Interviewer: The target is Hcp, the type VI secretion system tube protein of a Terriglobia bacterium. The site is a stretch of strands and neighboring loops, faced by a three-helix minibinder.

Target: MATDYFLKLSGIKGEAQDAVYKDWIDIFSWSFGATQSGSGGHVGGGSGAGKVNMHDISVSKRTDTSSADLFLKCSNGKHYDEATIVSRKAGEKPLEFLKIKMQQVLVTSYQLGGSHGDDTPTESITLNFTKIFMDYQVQKPDGSGSPAGQMGWDVSANQKL

Starting binder: LAEGFRRRIRRRFRRELAPLEASGDPEAQAFAREYRRAHRAFERGDMAEFQRIQFRLVLWALR

Modelled complex:
Amino acid sequence: MATDYFLKLSGIKGEAQDAVYKDWIDIFSWSFGATQSGSGGHVGGGSGAGKVNMHDISVSKRTDTSSADLFLKCSNGKHYDEATIVSRKAGEKPLEFLKIKMQQVLVTSYQLGGSHGDDTPTESITLNFTKIFMDYQVQKPDGSGSPAGQMGWDVSANQKL
Amino acid sequence: LAEGFRRRIRRRFRRELAPLEASGDPEAQAFAREYRRAHRAFERGDMAEFQRIQFRLVLWALR
């Protein structure tokens, strides 16, 4: 199954040529996760209050026109106001099945690497945020999307949005 | 995928899975089983499945 991934950073022009996501950043993939550091071993439904450990989002991409600014922001600690990641199933009826929006985004790591035989250098970044929103959809038999989950989380306040 | 990206994801899975698996809490062990499922999808290159499971785990962790 072919999947397209696009990243938008506030104020940054990428190289995407997609009709919908023109000038966004083409990325190879992303990873996100969360775990709960519970009190007393309880996970959900328990009596103790835990704090959610929100992971920085990891992104894999090729080097492109966004790379210099990403490195600069990693070096100087300045943030982007917003970042958005879109995951889209390709095909005759494309579906944007997962959208992630983040606010107050810091680049917490930047790694540039190349391998013998690679077309272009690749890089890996991690993005920290104070707020995150996710919208997940599933594809119905007719190819259209159906809402399957939404969340919003304020990391600094440790609460739902 | 960049080599640093894959190494980071593998390290994180190993680090976080161990305490969940060691827990006597049935809910933590159920969470760990799903986390293992996500890791297997990641290792076989099924990024869409990996990301779908990760989203469900995030919702689980926020409950």
């Amino acid at each position: 199954m072919a999947t397209d991934y696009f990243l938008k950073l506030s104020g940054i022009k990428g190289e995407a040529q997609d009709a919908v996501y023109k000038d966004w950043i083409d990325i190879f993939s992303w990873s996100f996760g969360a775990t709960q550091s519970g009190s007393g071993g309880h996970v959900g439904g328990g009596s103790g209050a835990g704090k959610v450990n929100m992971h920085d989002i990891s992104v894999s991409k090729r080097t492109d026109t966004s790379s210099a600014d990403l490195f600069l922001k990693c070096s100087n600690g300045k943030h982007y106001d917003e970042a958005t990641i879109v995951s889209r199933k390709a095909g005759e009826k494309p579906l944007e099945f997962l959208k992630i929006k983040m606010q107050q985004v810091l680049v917490t790591s930047y790694q540039l690497g190349g391998s013998h035989g690679d077309d272009t250098p690749t890089e890996s970044i991690t993005l920290n945020f104070t707020k995150i929103f996710m919208d997940y959809q599933v594809q119905k038999p007719d190819g259209s999307g159906s809402p399957a989950g939404q969340m919003g989380w304020d990391v600094s306040a440790n609460q739902k949005l | 995928l960049a080599e640093g990206f894959r190494r980071r994801i593998r390290r994180r899975f190993r680090r976080e899975l161990a305490p969940l698996e060691a827990s006597g809490d049935p809910e933590a062990q159920a969470f760990a089983r799903e986390y293992r499922r996500a890791h297997r999808a990641f290792e076989r290159g099924d990024m869409a499945e990996f990301q779908r499971i990760q989203f469900r785990l995030v919702l689980w962790a926020l409950r």

What are the comparisons based on?

Designer: Every structure and effect on binding is computed, not measured. Mutations are always in the binder, and the residues they contact are the target's. Each mutant is compared with the parent sequence, the best design so far.

Interviewer: What happens with p.Arg12Tyr, p.Glu16Ser, p.Ala48Met and p.Phe55Thr?

Designer: Arg12 and Glu16 contact target His55, Ala48 grazes Thr3 and Tyr5, and Phe55 lies against Leu98, Met134, Tyr136 and Gly149. The mutant ranks lower, with no reliable placement. Losing the ring from a hydrophobic patch may matter, but that change isn't isolated.

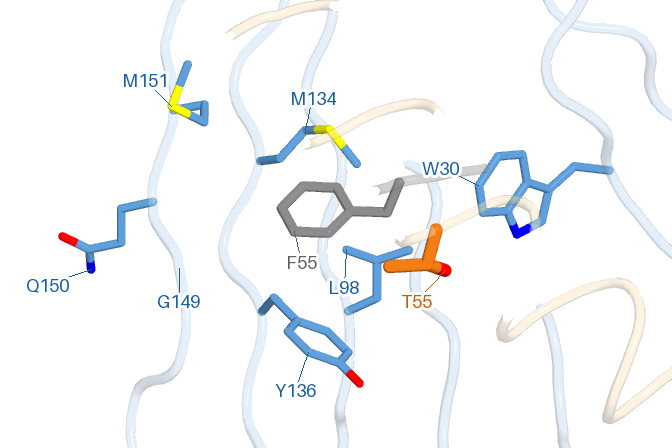
Binder p.Phe55Thr near Leu98, Met134 and Tyr136, with the old side chain gray, the new orange and target residues blue. These views use one predicted model apiece and draw its polar contacts as dashes; the discussion ignores those that don't recur across predictions.

Interviewer: And p.Leu59Phe alone?

Designer: Leu59 rests on target Met151. The mutation is predicted to impair binding. Its contacts are uncertain, but a rigid ring may fit there less easily than leucine.

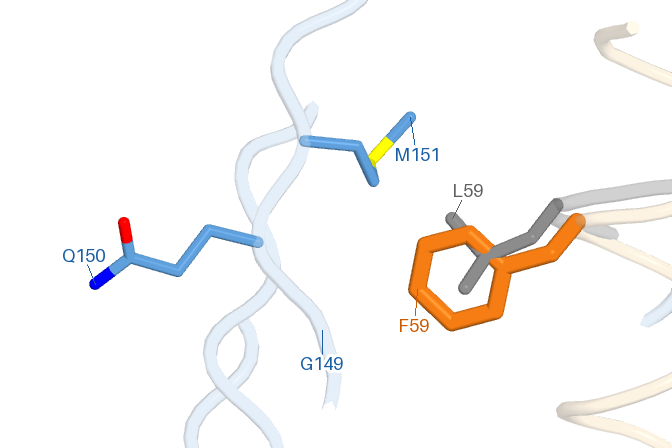
Binder p.Leu59Phe beside target Gly149, Gln150 and Met151.

Interviewer: What about p.Phe5Met, p.Gln54Trp, p.Val58Ser and p.Ala61His?

Designer: Phe5 covers target Ser29 to Ser31 and Ser58 to Ser60. Gln54 hydrogen-bonds to Phe32's backbone, while Val58 and Ala61 line the stretch from Phe32 to Gln36. This combination underperforms in silico. Without a dependable pose, disrupted packing is only a guess.

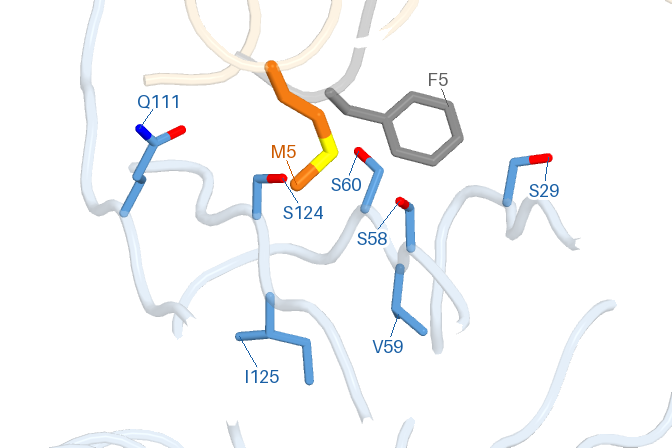
Binder p.Phe5Met, overlaid on the parent's pose, near target Ser29, Val59 and Ser60.

Interviewer: How does p.Phe55Trp fare?

Designer: Phe55 occupies the patch around target Leu98, Met134 and Tyr136. Tryptophan is computed to be unfavorable, and its placement is unclear. Since the threonine mutant also ranks lower, this patch may prefer phenylalanine's size and shape.

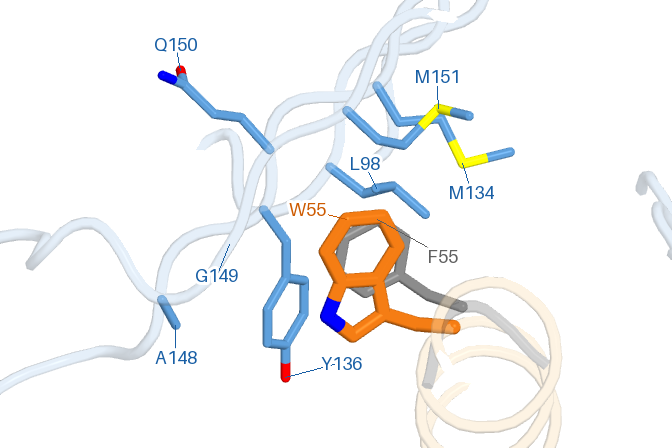
Binder p.Phe55Trp among target Leu98, Met134 and Tyr136.

Interviewer: Take p.Asp25Ala, p.Arg52Asp and p.Arg63Lys together.

Designer: Asp25 brushes target His42, and Arg63 brushes Gln36 and Gly44. Arg52 leans on Tyr136, close to the similarly positive Lys89. The mutant is less likely to bind, by the model. No clear pose emerges to explain why, or which mutation is responsible.

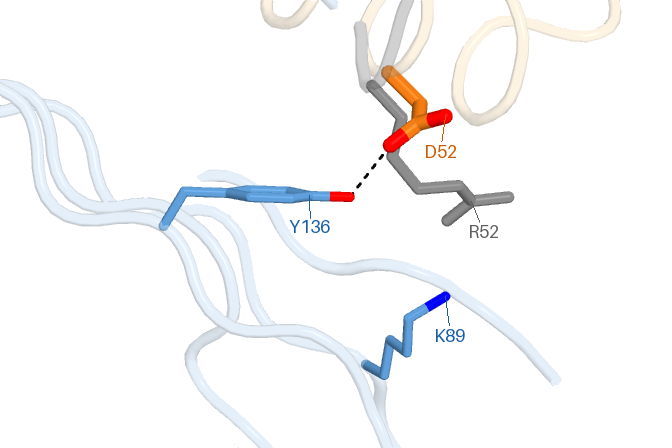
Binder p.Arg52Asp with target Lys89 and Tyr136.

Interviewer: What does p.Glu16Thr do?

Designer: Glu16, in the first helix, hydrogen-bonds to target His55. Threonine ranks lower. The geometry is unresolved, but a short, neutral side chain may partner histidine less well than a carboxylate.

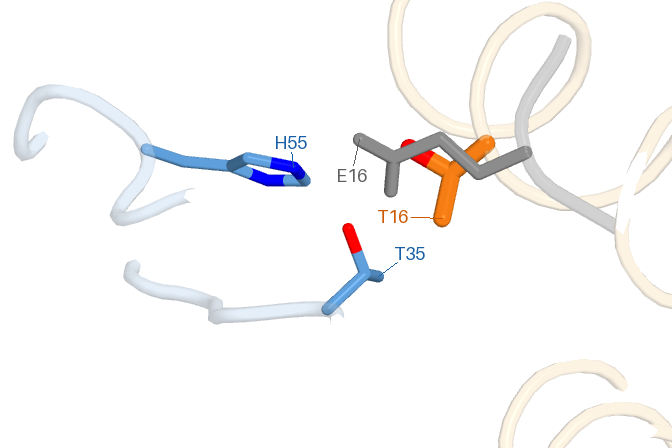
Binder p.Glu16Thr near target Thr35 and His55.

Interviewer: And p.Ala61Ser?

Designer: Ala61, late in the third helix, touches target Ala34 and Thr35, and its backbone bonds to Gln36. Serine is predicted to impair binding. It yields no trustworthy pose, though I suspect this spot prefers a nonpolar side chain.

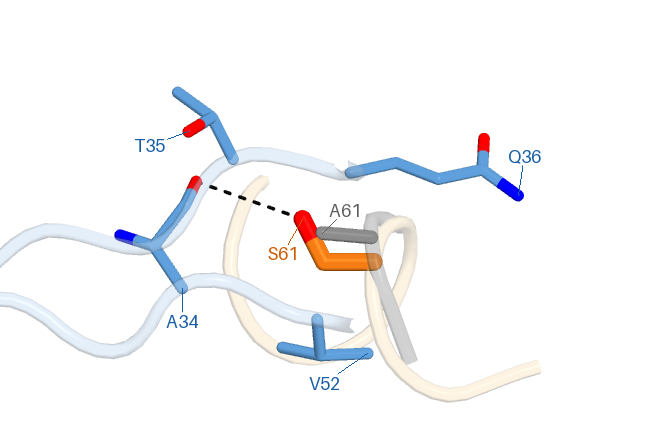
Binder p.Ala61Ser beside target Ala34, Thr35 and Gln36.

Interviewer: What about p.Gln51Val?

Designer: Gln51 hydrogen-bonds to target Tyr5, Ser29 and the backbone of Trp30. The mutant underperforms in silico. Its contacts can't be assigned, but valine's side chain cannot make those bonds, which probably explains it.

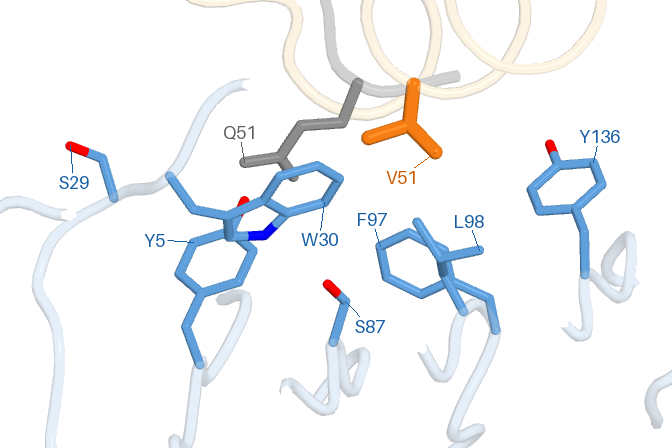
Binder p.Gln51Val with target Tyr5, Ser29 and Trp30.

Interviewer: How about p.Arg8Lys, p.Arg12Ile, p.Asp25Gly and p.Gln54Ser?

Designer: Arg8 bonds to target Ser124 and touches Thr126. Arg12 meets His55, Asp25 skims His42, and Gln54 bonds to Phe32's backbone. The set is computed to be unfavorable, with no settled arrangement. Shorter side chains may lose several polar contacts at once.

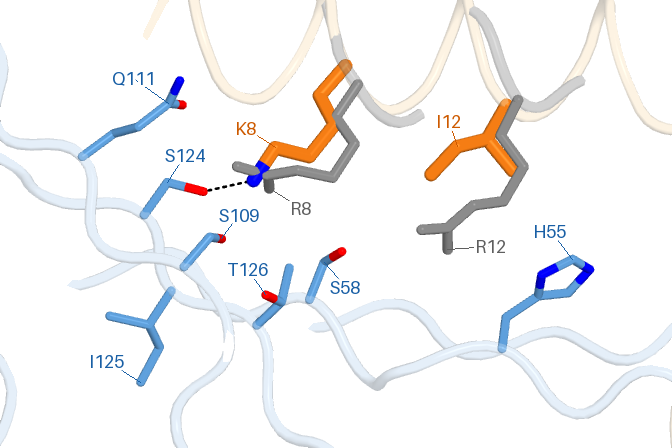
Binder p.Arg8Lys and p.Arg12Ile near target His55, Ser124 and Thr126.

Interviewer: And p.Arg52Glu?

Designer: Arg52, in the third helix, sits on target Tyr136 beside Lys89. Glutamate is predicted to improve binding greatly, and this mutant becomes the parent sequence. Glu52 forms a salt bridge with Lys89 and lies against Phe97 and Tyr136, while binder Ala48 also gains contact with Phe97. Turning repulsion into attraction is the likely reason. The earlier aspartate carries the same charge, so it may be too short, or its companion mutations may mask a benefit.

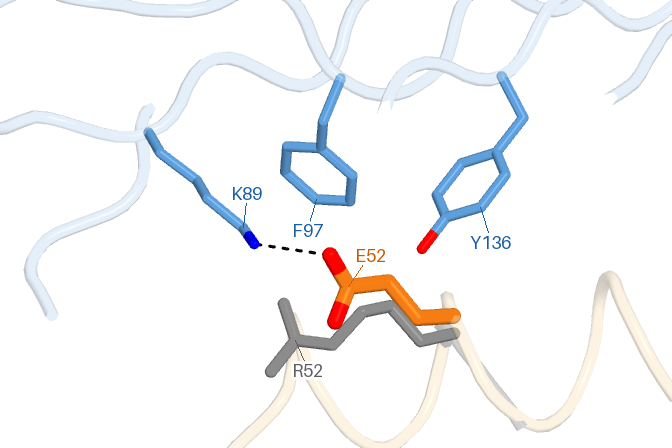
Binder p.Arg52Glu with target Lys89, Phe97 and Tyr136.

Interviewer: What comes of p.Gly4His, p.Arg12His, p.Met47His and p.Glu52Phe?

Designer: Gly4 grazes target Gln111 and Ser124, Arg12 now contacts Ser31 as well as His55, Met47 touches Ser29, and Glu52 pairs with Lys89. The mutant ranks far lower and cannot be placed reliably. Losing the salt bridge plausibly contributes, though the histidines may too.

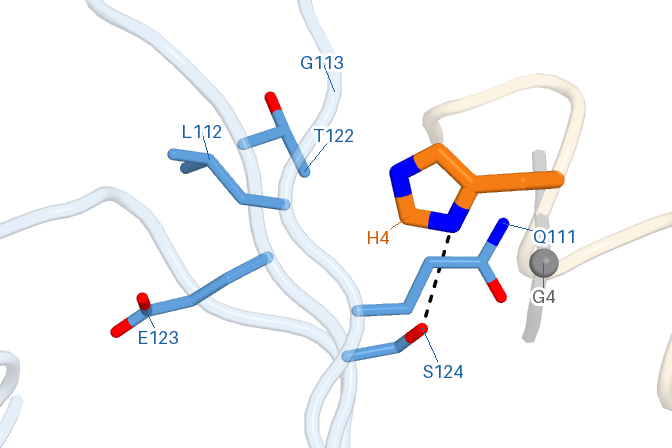
Binder p.Gly4His near target Gln111, Thr122 and Ser124.

Interviewer: Consider p.Ala2Gln, p.Phe5Met, p.Leu59Phe and p.Ala61Ser.

Designer: Ala2's backbone bonds to target Ser60, Phe5 spans the strands around Trp30 and Val59, Leu59 meets Met151, and Ala61 contacts Ala34 and Gln36. By the model, this mutant is far less likely to bind. Its pose is uncertain, but p.Leu59Phe and p.Ala61Ser each rank lower alone, so their costs may carry over.

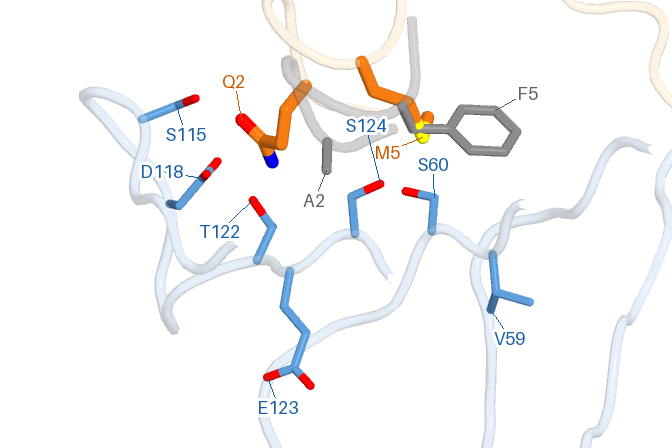
Binder p.Phe5Met and p.Ala2Gln, overlaid on the parent's pose, near target Val59, Ser60 and Thr122.

Interviewer: What about p.Ala2Pro, p.Arg12Gln and p.Phe50Met?

Designer: Ala2, in the opening loop, bonds to target Ser60. Arg12 contacts Ser31 and His55, and Phe50 rests on Ser31. The mutant outperforms the parent sequence in silico, so all three mutations carry forward. Pro2 trades the hydrogen bond for packing against Phe28 and Thr122, Met50 keeps Ser31, and Gln12 only skims Gly33 and Ser58. Elsewhere, contacts come and go: binder Leu62 gains Met151, for instance, while Arg8 loses Thr126. Proline's ring may suit the aromatic Phe28, but its contribution isn't isolated.

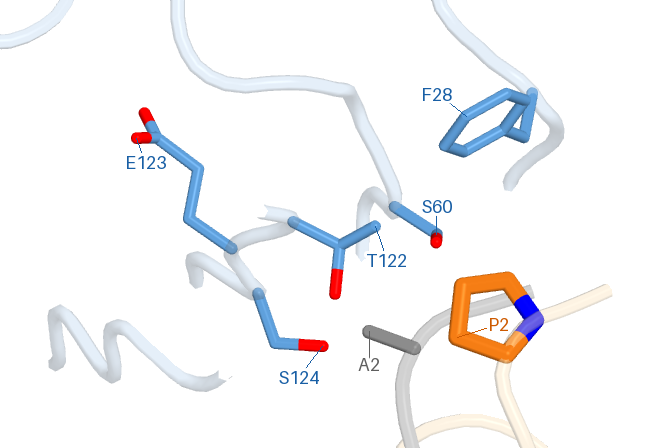
Binder p.Ala2Pro beside target Phe28, Ser60 and Thr122.

Interviewer: And p.Glu16Asp, p.His39Phe, p.Val58Ile and p.Ala61Leu?

Designer: Glu16 bonds to target His55, His39 has no steady partner, Val58 touches Phe32 and Met151, and Ala61 touches Ala34 and Thr35. The combination is computed to be favorable and becomes the parent sequence. Asp16 keeps the His55 bond and adds Thr35, Phe39 still lacks a partner, and Ile58 rests on Phe32. Leu61 retains alanine's neighbors and gains a backbone-to-backbone hydrogen bond with Gly46. Binder Gln12 now bonds to His55, while Gln54 lets go of Ser31 and Phe32. Fuller nonpolar packing and better pairing with His55 may help, though no single mutation can take the credit.

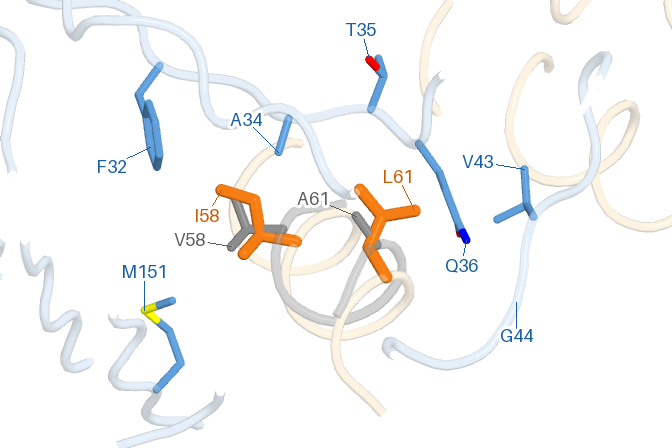
Binder p.Ala61Leu and p.Val58Ile near target Phe32, Ala34 and Thr35.

Interviewer: How do p.Leu1Phe, p.Phe5Ser, p.Arg8Gln and p.Leu62Asp fare?

Designer: Leu1 touches target Phe28, Phe5 covers Trp30 and Ser58 to Ser60, and Arg8 meets Thr126 again. Leu62 nestles among Val52, Met54, Met151 and Trp153. These mutations are predicted to impair binding severely, leaving no credible pose. Removing Phe5's ring and putting a charge into a hydrophobic cluster are both plausible causes.

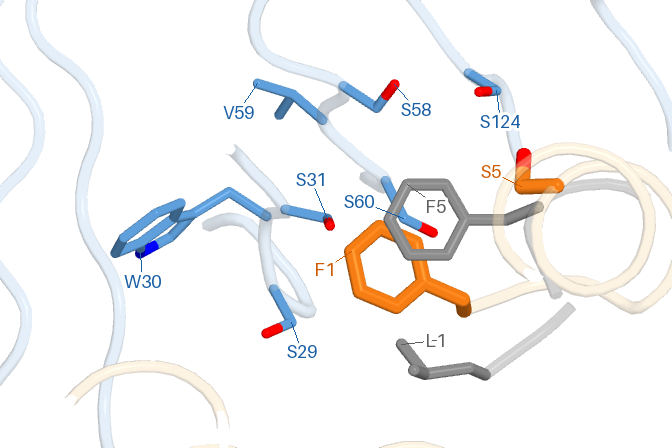
Binder p.Leu1Phe and p.Phe5Ser, overlaid on the parent's pose, near target Ser29, Trp30 and Val59.

Interviewer: What happens with p.Glu27Asp, p.Gln51Pro and p.Leu62Ile?

Designer: Glu27, in the second helix, touches target Val43. Gln51 bonds to Tyr5, Ser29 and Trp30, and Leu62 fills that same cluster. This mutant ranks much lower, and its contacts are unresolved. Proline would remove glutamine's hydrogen bonds and may kink the third helix, although the other mutations could contribute.

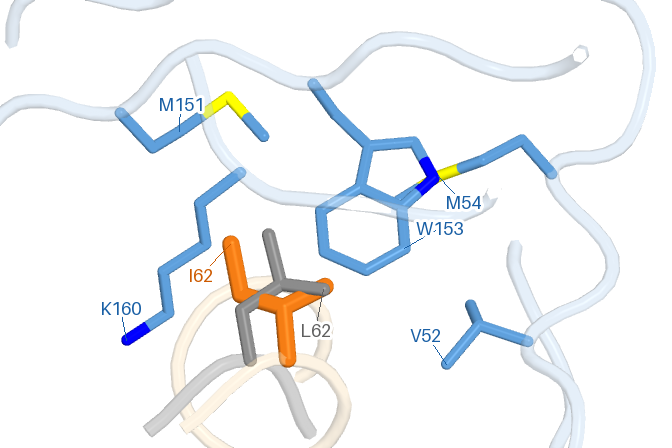
Binder p.Leu62Ile among target Val52, Met54, Met151 and Trp153.

Interviewer: Which design is best overall?

Designer: The one carrying p.Ala2Pro, p.Arg12Gln, p.Glu16Asp, p.His39Phe, p.Phe50Met, p.Arg52Glu, p.Val58Ile and p.Ala61Leu. It ranks far higher than the start, with a confidently predicted interface.

Its sequence: LPEGFRRRIRRQFRRDLAPLEASGDPEAQAFAREYRRAFRAFERGDMAEMQEIQFRLILWLLR

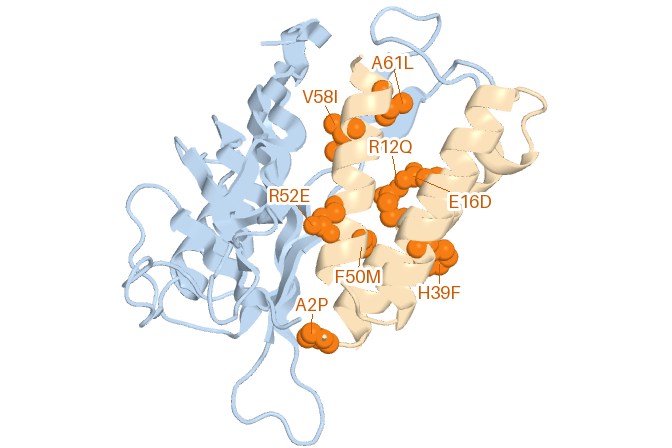
The whole final complex, with the target pale blue, the binder pale orange and side chains that differ from the start as orange spheres.

Interviewer: So what does this target want from a binder?

Designer: The predictions most clearly favor glutamate at binder position 52, opposite target Lys89. Along the same helix, they favor Gln51 for hydrogen bonding, and Phe55 and Leu59 for close hydrophobic packing. With evidence mostly from combined mutations, they also favor Pro2, Phe5, Leu62, aliphatic side chains at 58 and 61, and a carboxylate at 16 facing target His55. They argue against positive charge at 52, bulkier rings at 55 or 59, valine or proline at 51, and polar replacements at the hydrophobic contacts.